The target is YhfA, a protein from Pseudomonadota, and the sequence shown may represent one domain of it. The site is a largely helical surface where charged side chains surround a few hydrophobic ones.

Target sequence: MKANVKWIDKMQLMGTSETGHGILMDGDRNGIAASPMEVVLMGMGACSTIDVVDILKTGRQNILGCEVDLTSERAPEPPRVFTKINAHFIVSGTDLNEKKVKRAVELSMEKYCSVAKMLEKAAEITSSYEIVVK

Starting binder, 76 residues: MTLEELVEKAEELLEELEEILIEKGKDAEEYTRMIAYIGDDLKYYVENGDDEDEEEIYDFIEDLIDALEDAIEELQ

Folding the sequences together gives this model.
């Protein structure tokens, strides 16, 4: 896998994937895009959400929505790495089986989410879920 | 069919799908993850069956079999 990141101006950065897709990033908290650390956090959320949706569809669950709320703690001193991350999944659909939802979240976060498995070597990663009836 | 027979059927379908993926290569990459998930779920439900309703486990495995049969049909 390859990617490119180019400095634009100030703290603004353009990331380009090997497949030609771009993500604007900004190291300035008051800037115009997500920070690099926010992109890492969102990358974990995206990776795990893909797993959860796929697992639930395989388990014949009628899923209508899935999102994840990510919260984190960082070390107080530079380089201020993530020390804790919680992933709270909000799953919606009809007639969802709670055991299957719980299993999907666990299977993703404990085994299949590549980003979570990488980050857990440096941070404590926890997960939780709730089911929203639609 | 008994729960043991249902598990055996699911395992046979997994092996069949794995063989198809080897033959199909790149056209079946999305199913590689599905096989992994189903394999882990089969092991999980069998290992945790004592703590769960056997009829409910049976239904879960039937759903996995349905997914395997659909995947095999789509790839053939």
């Amino acid at each position: 896998m390859k990617a490119n990141v180019k400095w634009i101006d100030k703290m603004q950065l353009m990331g380009t994937s090997e497949t030609g897709h771009g993500i604007l990033m900004d190291g300035d908290r008051n800037g115009i895009a997500a920070s690099p650390m926010e992109v890492v956090l969102m990358g974990m959320g995206a990776c795990s959400t893909i797993d959860v949706v796929d697992i639930l569809k395989t388990g014949r669950q009628n899923i209508l929505g899935c999102e994840v709320d990510l919260t984190s703690e960082r070390a107080p001193e530079p380089p201020r790495v993530f020390t804790k991350i919680n992933a709270h999944f909000i799953v919606s659909g009809t007639d969802l089986n709670e055991k299957k939802v719980k299993r999907a979240v666990e299977l993703s976060m404990e085994k299949y989410c590549s980003v979570a498995k990488m980050l857990e070597k440096a941070a404590e990663i926890t997960s939780s879920y709730e089911i929203v009836v639609k | 069919m008994t729960l043991e027979e249902l598990v055996e059927k699911a395992e046979e379908l997994l092996e069949e799908l794995e063989e198809i993926l080897i033959e199909k290569g790149k056209d079946a990459e999305e199913y590689t993850r599905m096989i992994a998930y189903i394999g882990d779920d089969l092991k999980y439900y069998v290992e945790n069956g004592d703590d769960e309703d056997e009829e409910e486990i049976y239904d879960f495995i039937e759903d996995l079999i349905d997914a395997l049969e659909d995947a095999i049909e789509e790839l053939q």

The site includes target residues Asp51 to Arg60 and Asn97 to Tyr112, which face the binder's second and third helices. All structures and binding outcomes here are predicted from modeled complexes, not measured. Swaps always refer to the binder, and each mutant is compared with the parent sequence, the best design up to that point.

## Mutant 1

Glu56Tyr and Asp70Ser replace helix 3 acids that form salt bridges with target Lys99 and Arg60, respectively. The predicted effect is strongly negative. Tyr56 packs against target Asn97 and Lys99, and Ser70 hydrogen bonds to Arg60, but these neutral contacts probably cannot replace two charge pairs.

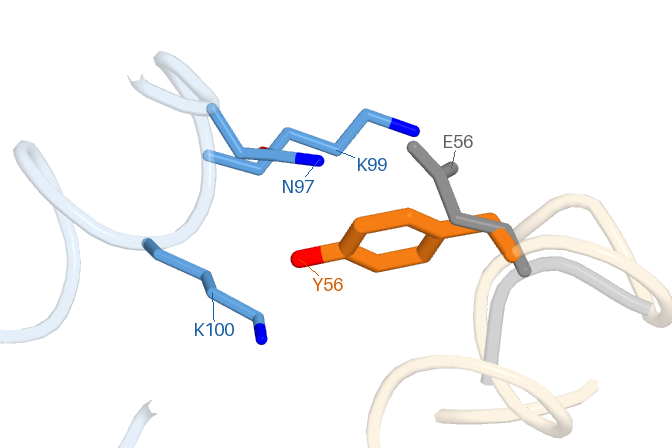
Glu56Tyr near target Asn97, Lys99 and Lys100, with the old side chain gray, the new one orange and target residues blue. Throughout, dashed lines are the polar contacts of just the one model drawn; the discussion ignores those that don't recur across predictions.

## Mutant 2

Tyr37Phe alters a helix 2 residue that hydrogen bonds to target Asp51 and packs against Ile55 and Tyr112. Phe60Asp replaces a helix 3 ring lying against target Asn97, Lys99 and Lys100. This mutant ranks far lower. Phe37 keeps the packing without the hydrogen bond, while Asp60 forms a salt bridge with Lys100 but reaches neither of the other two. Either loss could be responsible.

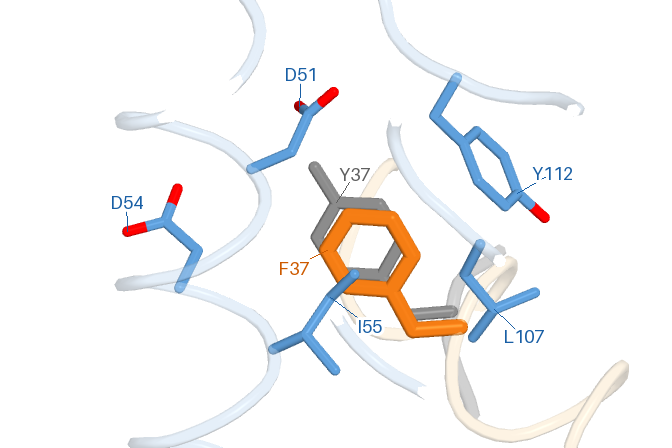
Tyr37Phe beside target Asp51, Ile55 and Tyr112.

## Mutant 3

Asp40Ser removes a helix 2 carboxylate that pairs with target Lys111, hydrogen bonds to Tyr112 and sits against Leu107. Phe60Arg replaces the ring beside target Lys99 and Lys100. Predicted affinity decreases sharply. No reliable binding pose emerges, plausibly because one charge pair is gone and a positive charge now faces two lysines.

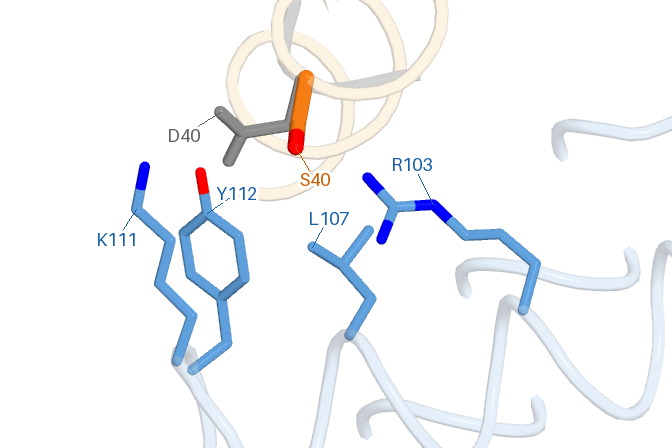
Asp40Ser overlaid on the parent pose, near target Leu107, Lys111 and Tyr112.

## Mutant 4

Asp40Glu and Asp63Glu each lengthen an acid by one methylene. Asp40 pairs with target Lys111, while Asp63, in helix 3, pairs with target Lys100 and touches Arg60. Predicted affinity is much lower, and the binder's placement is uncertain. Since both charges are preserved, side-chain length probably matters at one or both positions.

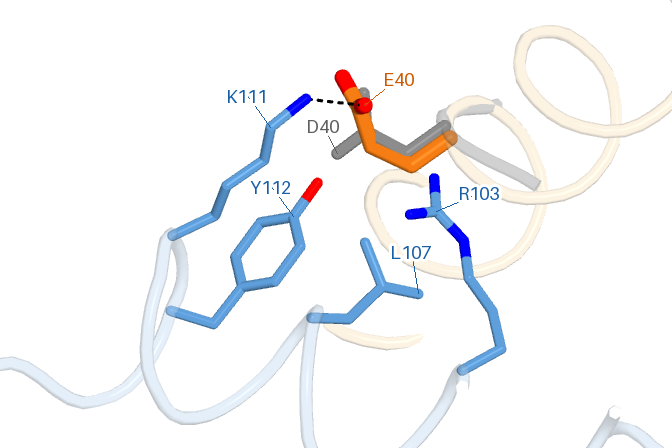
Asp40Glu with target Arg103, Leu107, Lys111 and Tyr112.

## Mutant 5

Asp40Lys, Tyr44His and Glu56Tyr change residues that contact target Lys111, Arg103 and Lys99, respectively. The mutant ranks far below the parent sequence and yields no dependable complex. Repulsion between binder Lys40 and target Lys111 is a likely contributor, although the swaps cannot be separated.

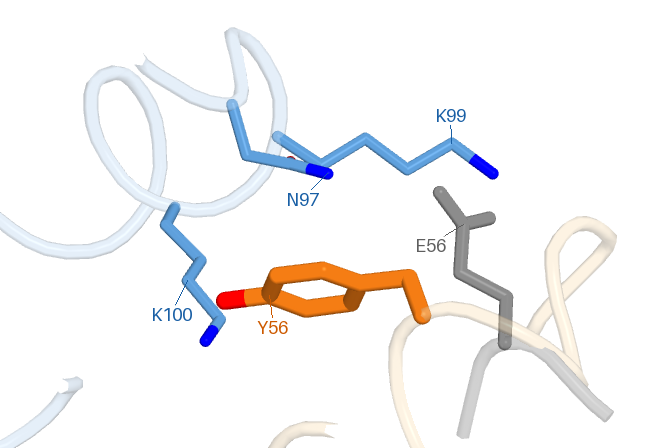
Glu56Tyr overlaid on the parent pose, near target Asn97, Lys99 and Lys100.

## Mutant 6

Glu52Gln neutralizes a loop residue paired with target Lys99, and Ala67Ile enlarges a helix 3 residue resting on target Thr58. The predicted effect is negative. Gln52 hydrogen bonds to Lys99, and Ile67 lies against target Gly59 and Arg60. Binder Tyr37 switches its hydrogen bond from target Asp51 to Asp54, suggesting that the bulkier isoleucine shifts the binder.

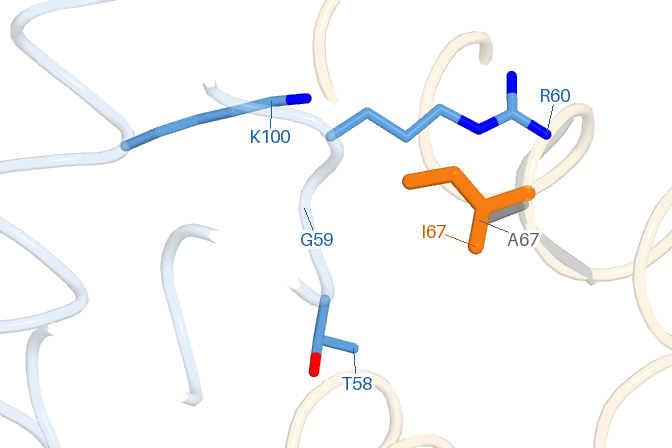
Ala67Ile near target Thr58, Gly59 and Arg60, with the parent binder overlaid on the new pose.

## Mutant 7

Glu52Tyr and Ala67Thr change the same two neighbors of target Lys99 and Thr58. Predicted affinity increases, and this mutant becomes the parent sequence. Tyr52 packs along Lys99. Thr67 still rests on Thr58 and adds hydrogen bonds to its backbone and to target Arg60, while binder Asp66 trades its Arg60 salt bridge for packing. A small hydroxyl-bearing residue appears to suit this polar edge, though Tyr52 may also contribute.

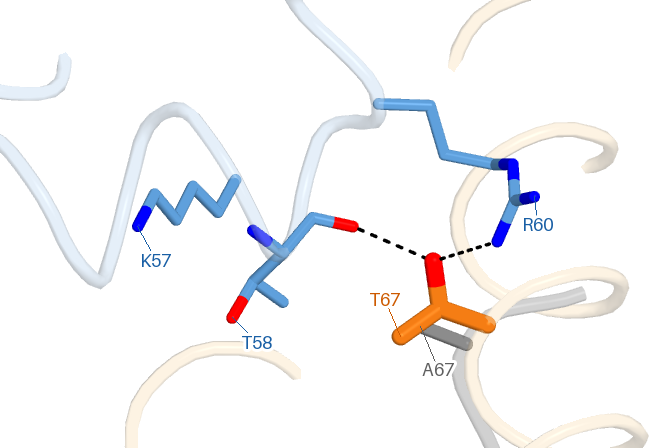
Ala67Thr beside target Lys57, Thr58 and Arg60.

## Mutant 8

In helix 2, Glu30Lys changes a residue with no lasting target contact, and Asp41Leu removes a salt bridge to target Arg103. The mutant ranks higher, so both swaps are carried forward. Lys30 also makes no stable contact, whereas Leu41 packs against target Leu107. Covering that hydrophobic side chain may be worth more than the lost charge pair.

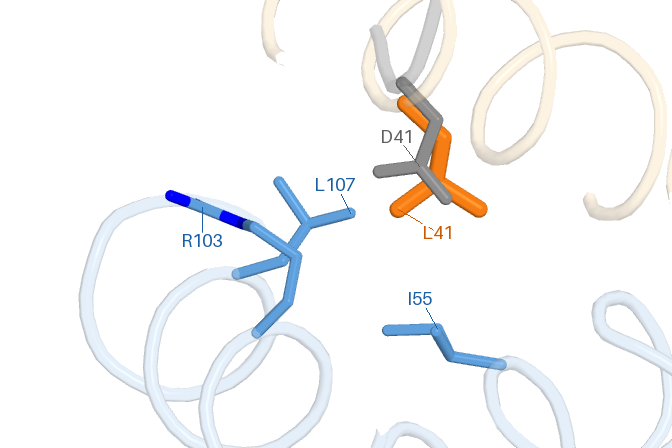
Asp41Leu with target Ile55, Arg103 and Leu107.

## Mutant 9

Val7Ala and Glu18Arg in helix 1, and Gly49Pro in a loop, replace residues without persistent target contacts. Predicted affinity is essentially unchanged, and the parent sequence stays. The new residues do not engage the target either, which probably explains the tolerance.

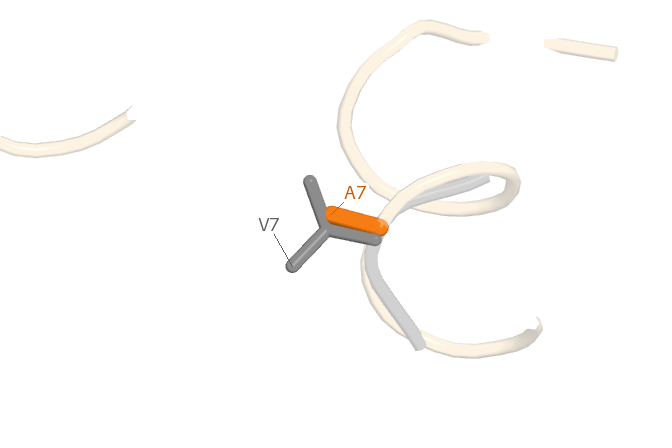
Val7Ala, with no target residue close enough to draw.

## Mutant 10

Tyr37Trp and Phe60Trp enlarge two aromatics. Tyr37 hydrogen bonds to target Asp51 and touches Asp54, Ile55 and Tyr112, while Phe60 covers target Asn97, Lys99 and Lys100. The predicted effect is strongly negative. Both tryptophans keep those packing partners, but the Asp51 hydrogen bond disappears, as it does with Phe37. That loss, or a poor fit of the larger rings, may account for the result.

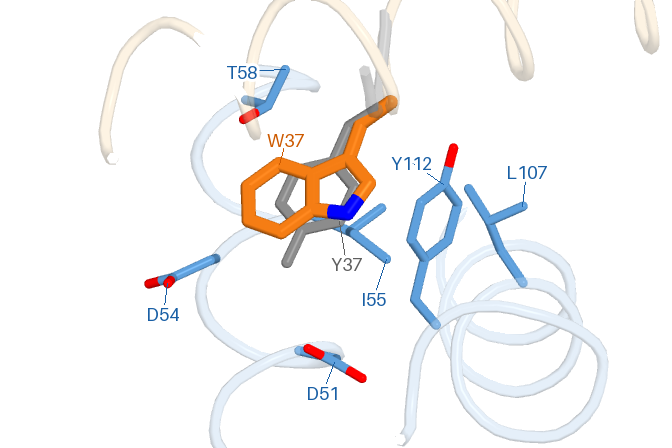
Tyr37Trp among target Asp51, Asp54, Ile55 and Tyr112.

## Mutant 11

Lys26Ser and Ile35His alter helix 2 residues that have no regular partner on the target. The mutant ranks about level with the parent sequence and is not adopted. Neither replacement gains a contact, consistent with both positions lying outside the interface.

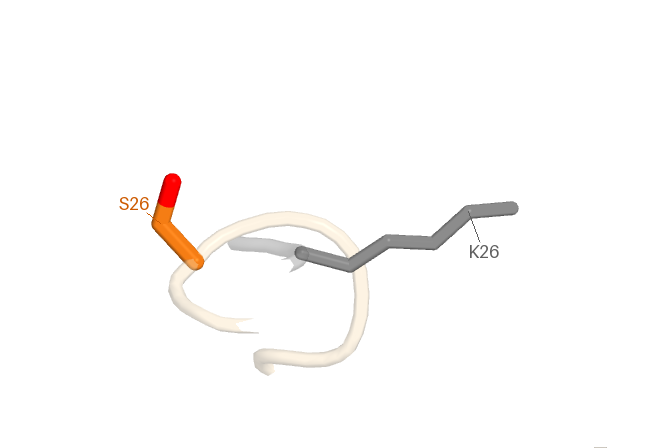
Lys26Ser, with no target residue within drawing distance.

## Mutant 12

Tyr44Thr and Tyr45Ala remove helix 2 rings, the first lying against target Arg103 and the second grazing Lys100. Predicted affinity decreases steeply. Thr44 touches and hydrogen bonds to Arg103, but Ala45 has no partner, and binder Phe60 loses target Asn97 and Lys99. The tyrosines may therefore support the neighboring packing.

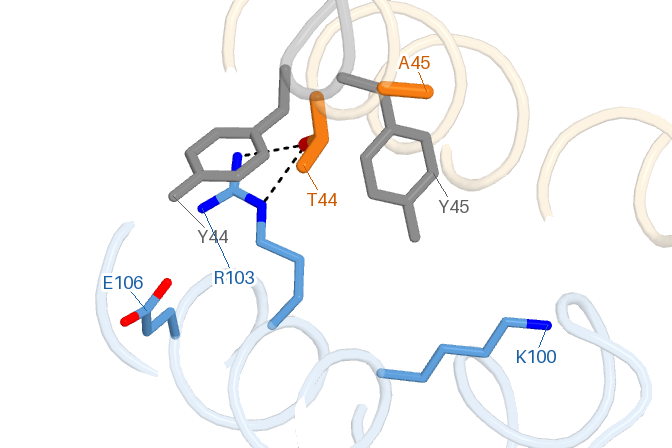
Tyr44Thr and Tyr45Ala near target Lys100, Arg103 and Glu106.

## Mutant 13

Asp40Asn removes the charge that pairs with target Lys111, and Leu64Arg replaces a helix 3 residue resting on target Thr58. The mutant ranks much lower, with no well-defined pose. An amide cannot form the salt bridge, and arginine may fit poorly in a nonpolar packing position.

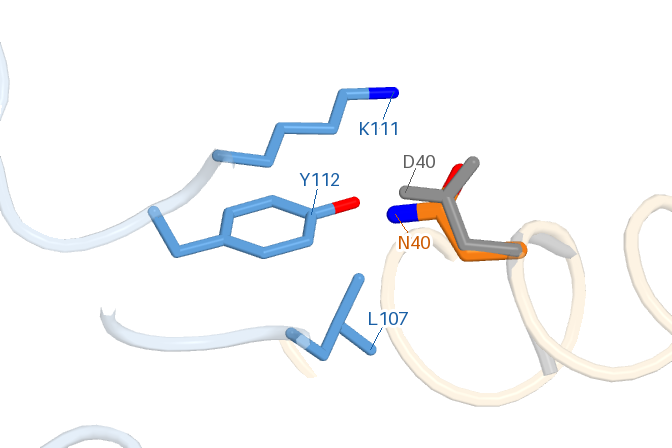
Asp40Asn overlaid on the parent pose, near target Leu107, Lys111 and Tyr112.

## Mutant 14

Leu64Ile reshapes the side chain against target Thr58, and Asp70Leu replaces an acid paired with target Arg60. Predicted affinity is lower. Ile64 loses Thr58, Leu70 only brushes Arg60, and binder Asp66 and Thr67 also lose interactions with that arginine. The network around this target loop appears to loosen.

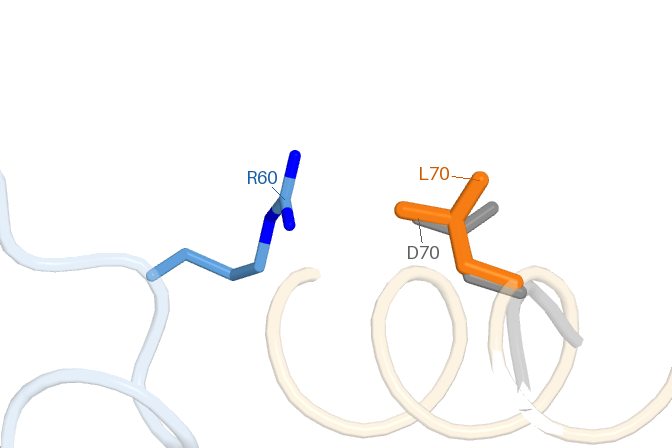
Asp70Leu beside target Arg60.

## Mutant 15

Phe60Ile and Leu64Met substitute other hydrophobic residues for those covering target Asn97, Lys99, Lys100 and Thr58. The predicted effect is negative and large. Ile60 reaches only Lys100, and Met64 makes no sustained contact. Binder Leu41 gains packing on target Arg103, apparently without compensating. Shape seems to matter here beyond hydrophobicity.

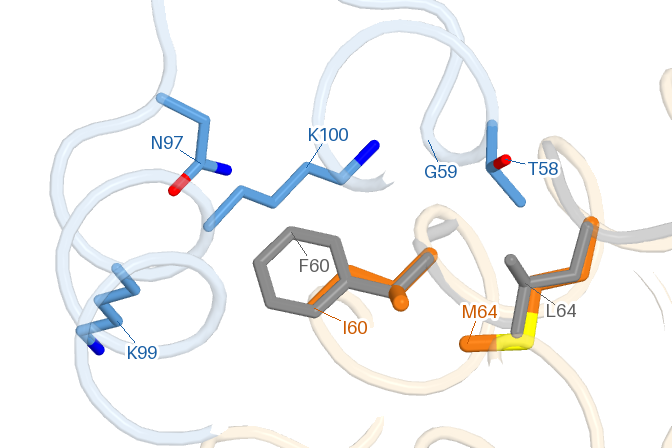
Phe60Ile and Leu64Met near target Thr58, Asn97, Lys99 and Lys100.

## Mutant 16

Ile38Asn changes a helix 2 residue touching target Thr58, while Glu56Arg and Asp70Asn remove the acids paired with target Lys99 and Arg60. Predicted affinity is far lower, and the model gives no trustworthy pose. Losing both salt bridges while placing arginine beside Lys99 is a plausible cause.

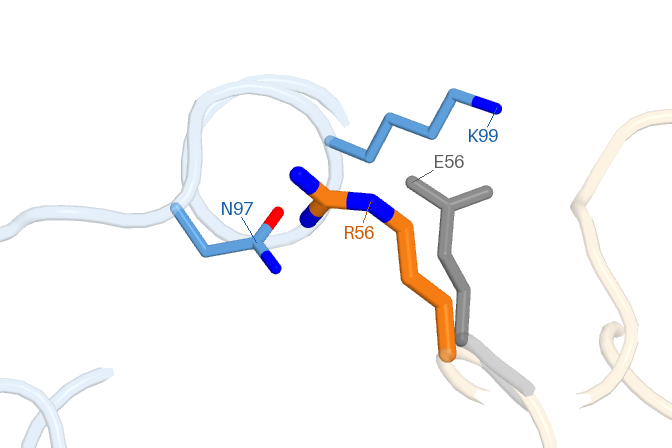
Glu56Arg near target Asn97 and Lys99.

## Mutant 17

Phe60Ile, Asp63Pro and Thr67Arg replace the ring against target Lys99 and Lys100, the acid paired with Lys100, and the hydroxyl bonded to target Thr58 and Arg60. This mutant ranks far lower. Ile60 again touches only Lys100, Pro63 loses the salt bridge and may distort helix 3, and Arg67 brings a like charge close to Arg60. A restored salt bridge from binder Asp66 to Arg60 does not appear to offset these changes.

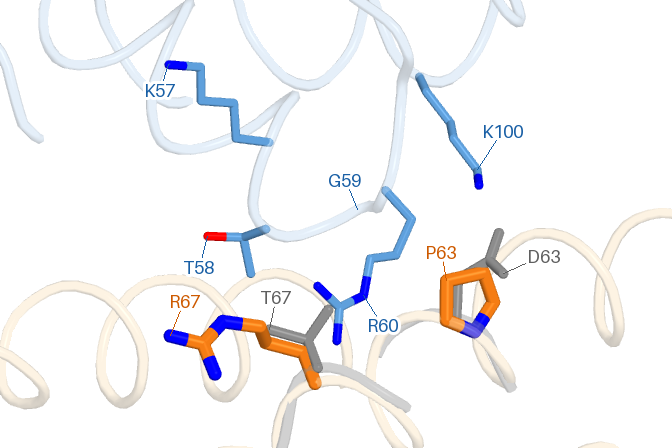
Asp63Pro and Thr67Arg near target Thr58, Arg60 and Lys100.

## Mutant 18

Ala36Ser alters a helix 2 residue that touches target Tyr112 and hydrogen bonds to it through the backbone. Ile38Ala trims a residue against target Thr58, and Asp51Glu lengthens a binder loop residue that grazes target Lys99. Predicted affinity is higher, and all three swaps are kept. Ser36 adds a hydrogen bond to Tyr112, while Ala38 and Glu51 make only marginal contact. Binder Tyr37 now reaches Thr58, and Tyr44 hydrogen bonds to target Arg103. The added hydroxyl and a closer fit of helix 2 could both contribute.

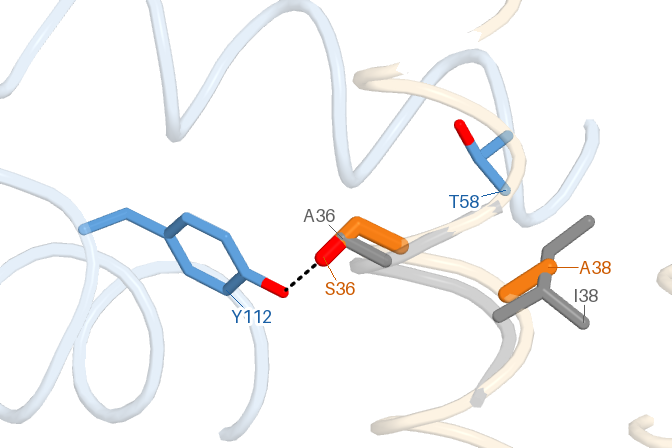
Ala36Ser and Ile38Ala with target Thr58 and Tyr112.

## The final design

Mutant 18 is the best overall, ranking far above the starting binder with a confidently predicted interface. It carries Glu30Lys, Ala36Ser, Ile38Ala, Asp41Leu, Asp51Glu, Glu52Tyr and Ala67Thr.

Final sequence: MTLEELVEKAEELLEELEEILIEKGKDAEKYTRMISYAGDLLKYYVENGDEYDEEEIYDFIEDLIDTLEDAIEELQ

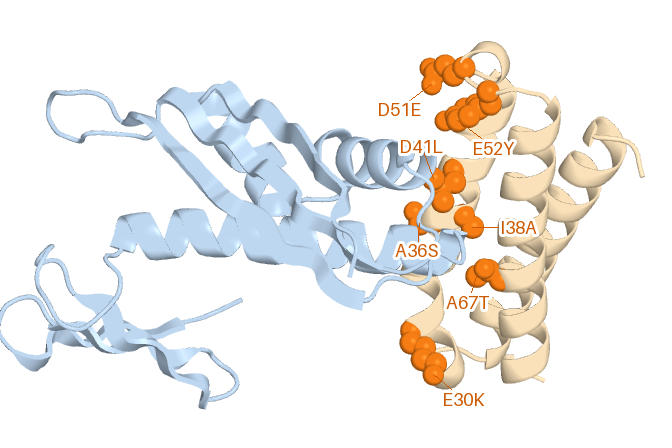
The final complex, with the target pale blue, the binder pale orange and side chains that differ from the start as orange spheres.

## What the predictions favor

Because every mutant combines swaps, preferences at single positions are inferences. In binder helix 2, the predictions favor Asp40 against target Lys111 and Tyr112, and every mutant replacing it loses a reliable pose. Tyr37 supplies both a ring for target Ile55 and a hydroxyl for target Asp51. Nearby, the favored residues are a small hydroxyl-bearing one at 36, leucine at 41 over target Leu107, and tyrosine at 44 against target Arg103.

In helix 3, they favor Phe60 across target Asn97, Lys99 and Lys100, Leu64 against target Thr58, and a small hydrogen-bonding residue at 67. Acids at 56, 63 and 70 complement target Lys99, Lys100 and Arg60. Some salt bridges appear dispensable, since the acids at binder positions 41 and 52 give way to packing residues.

The predictions disfavor positive charges facing the target's lysines and arginines, proline at 63, removal of the tyrosine pair at 44 and 45, and even conservative changes of size or shape at binder positions 37, 40, 60 and 64.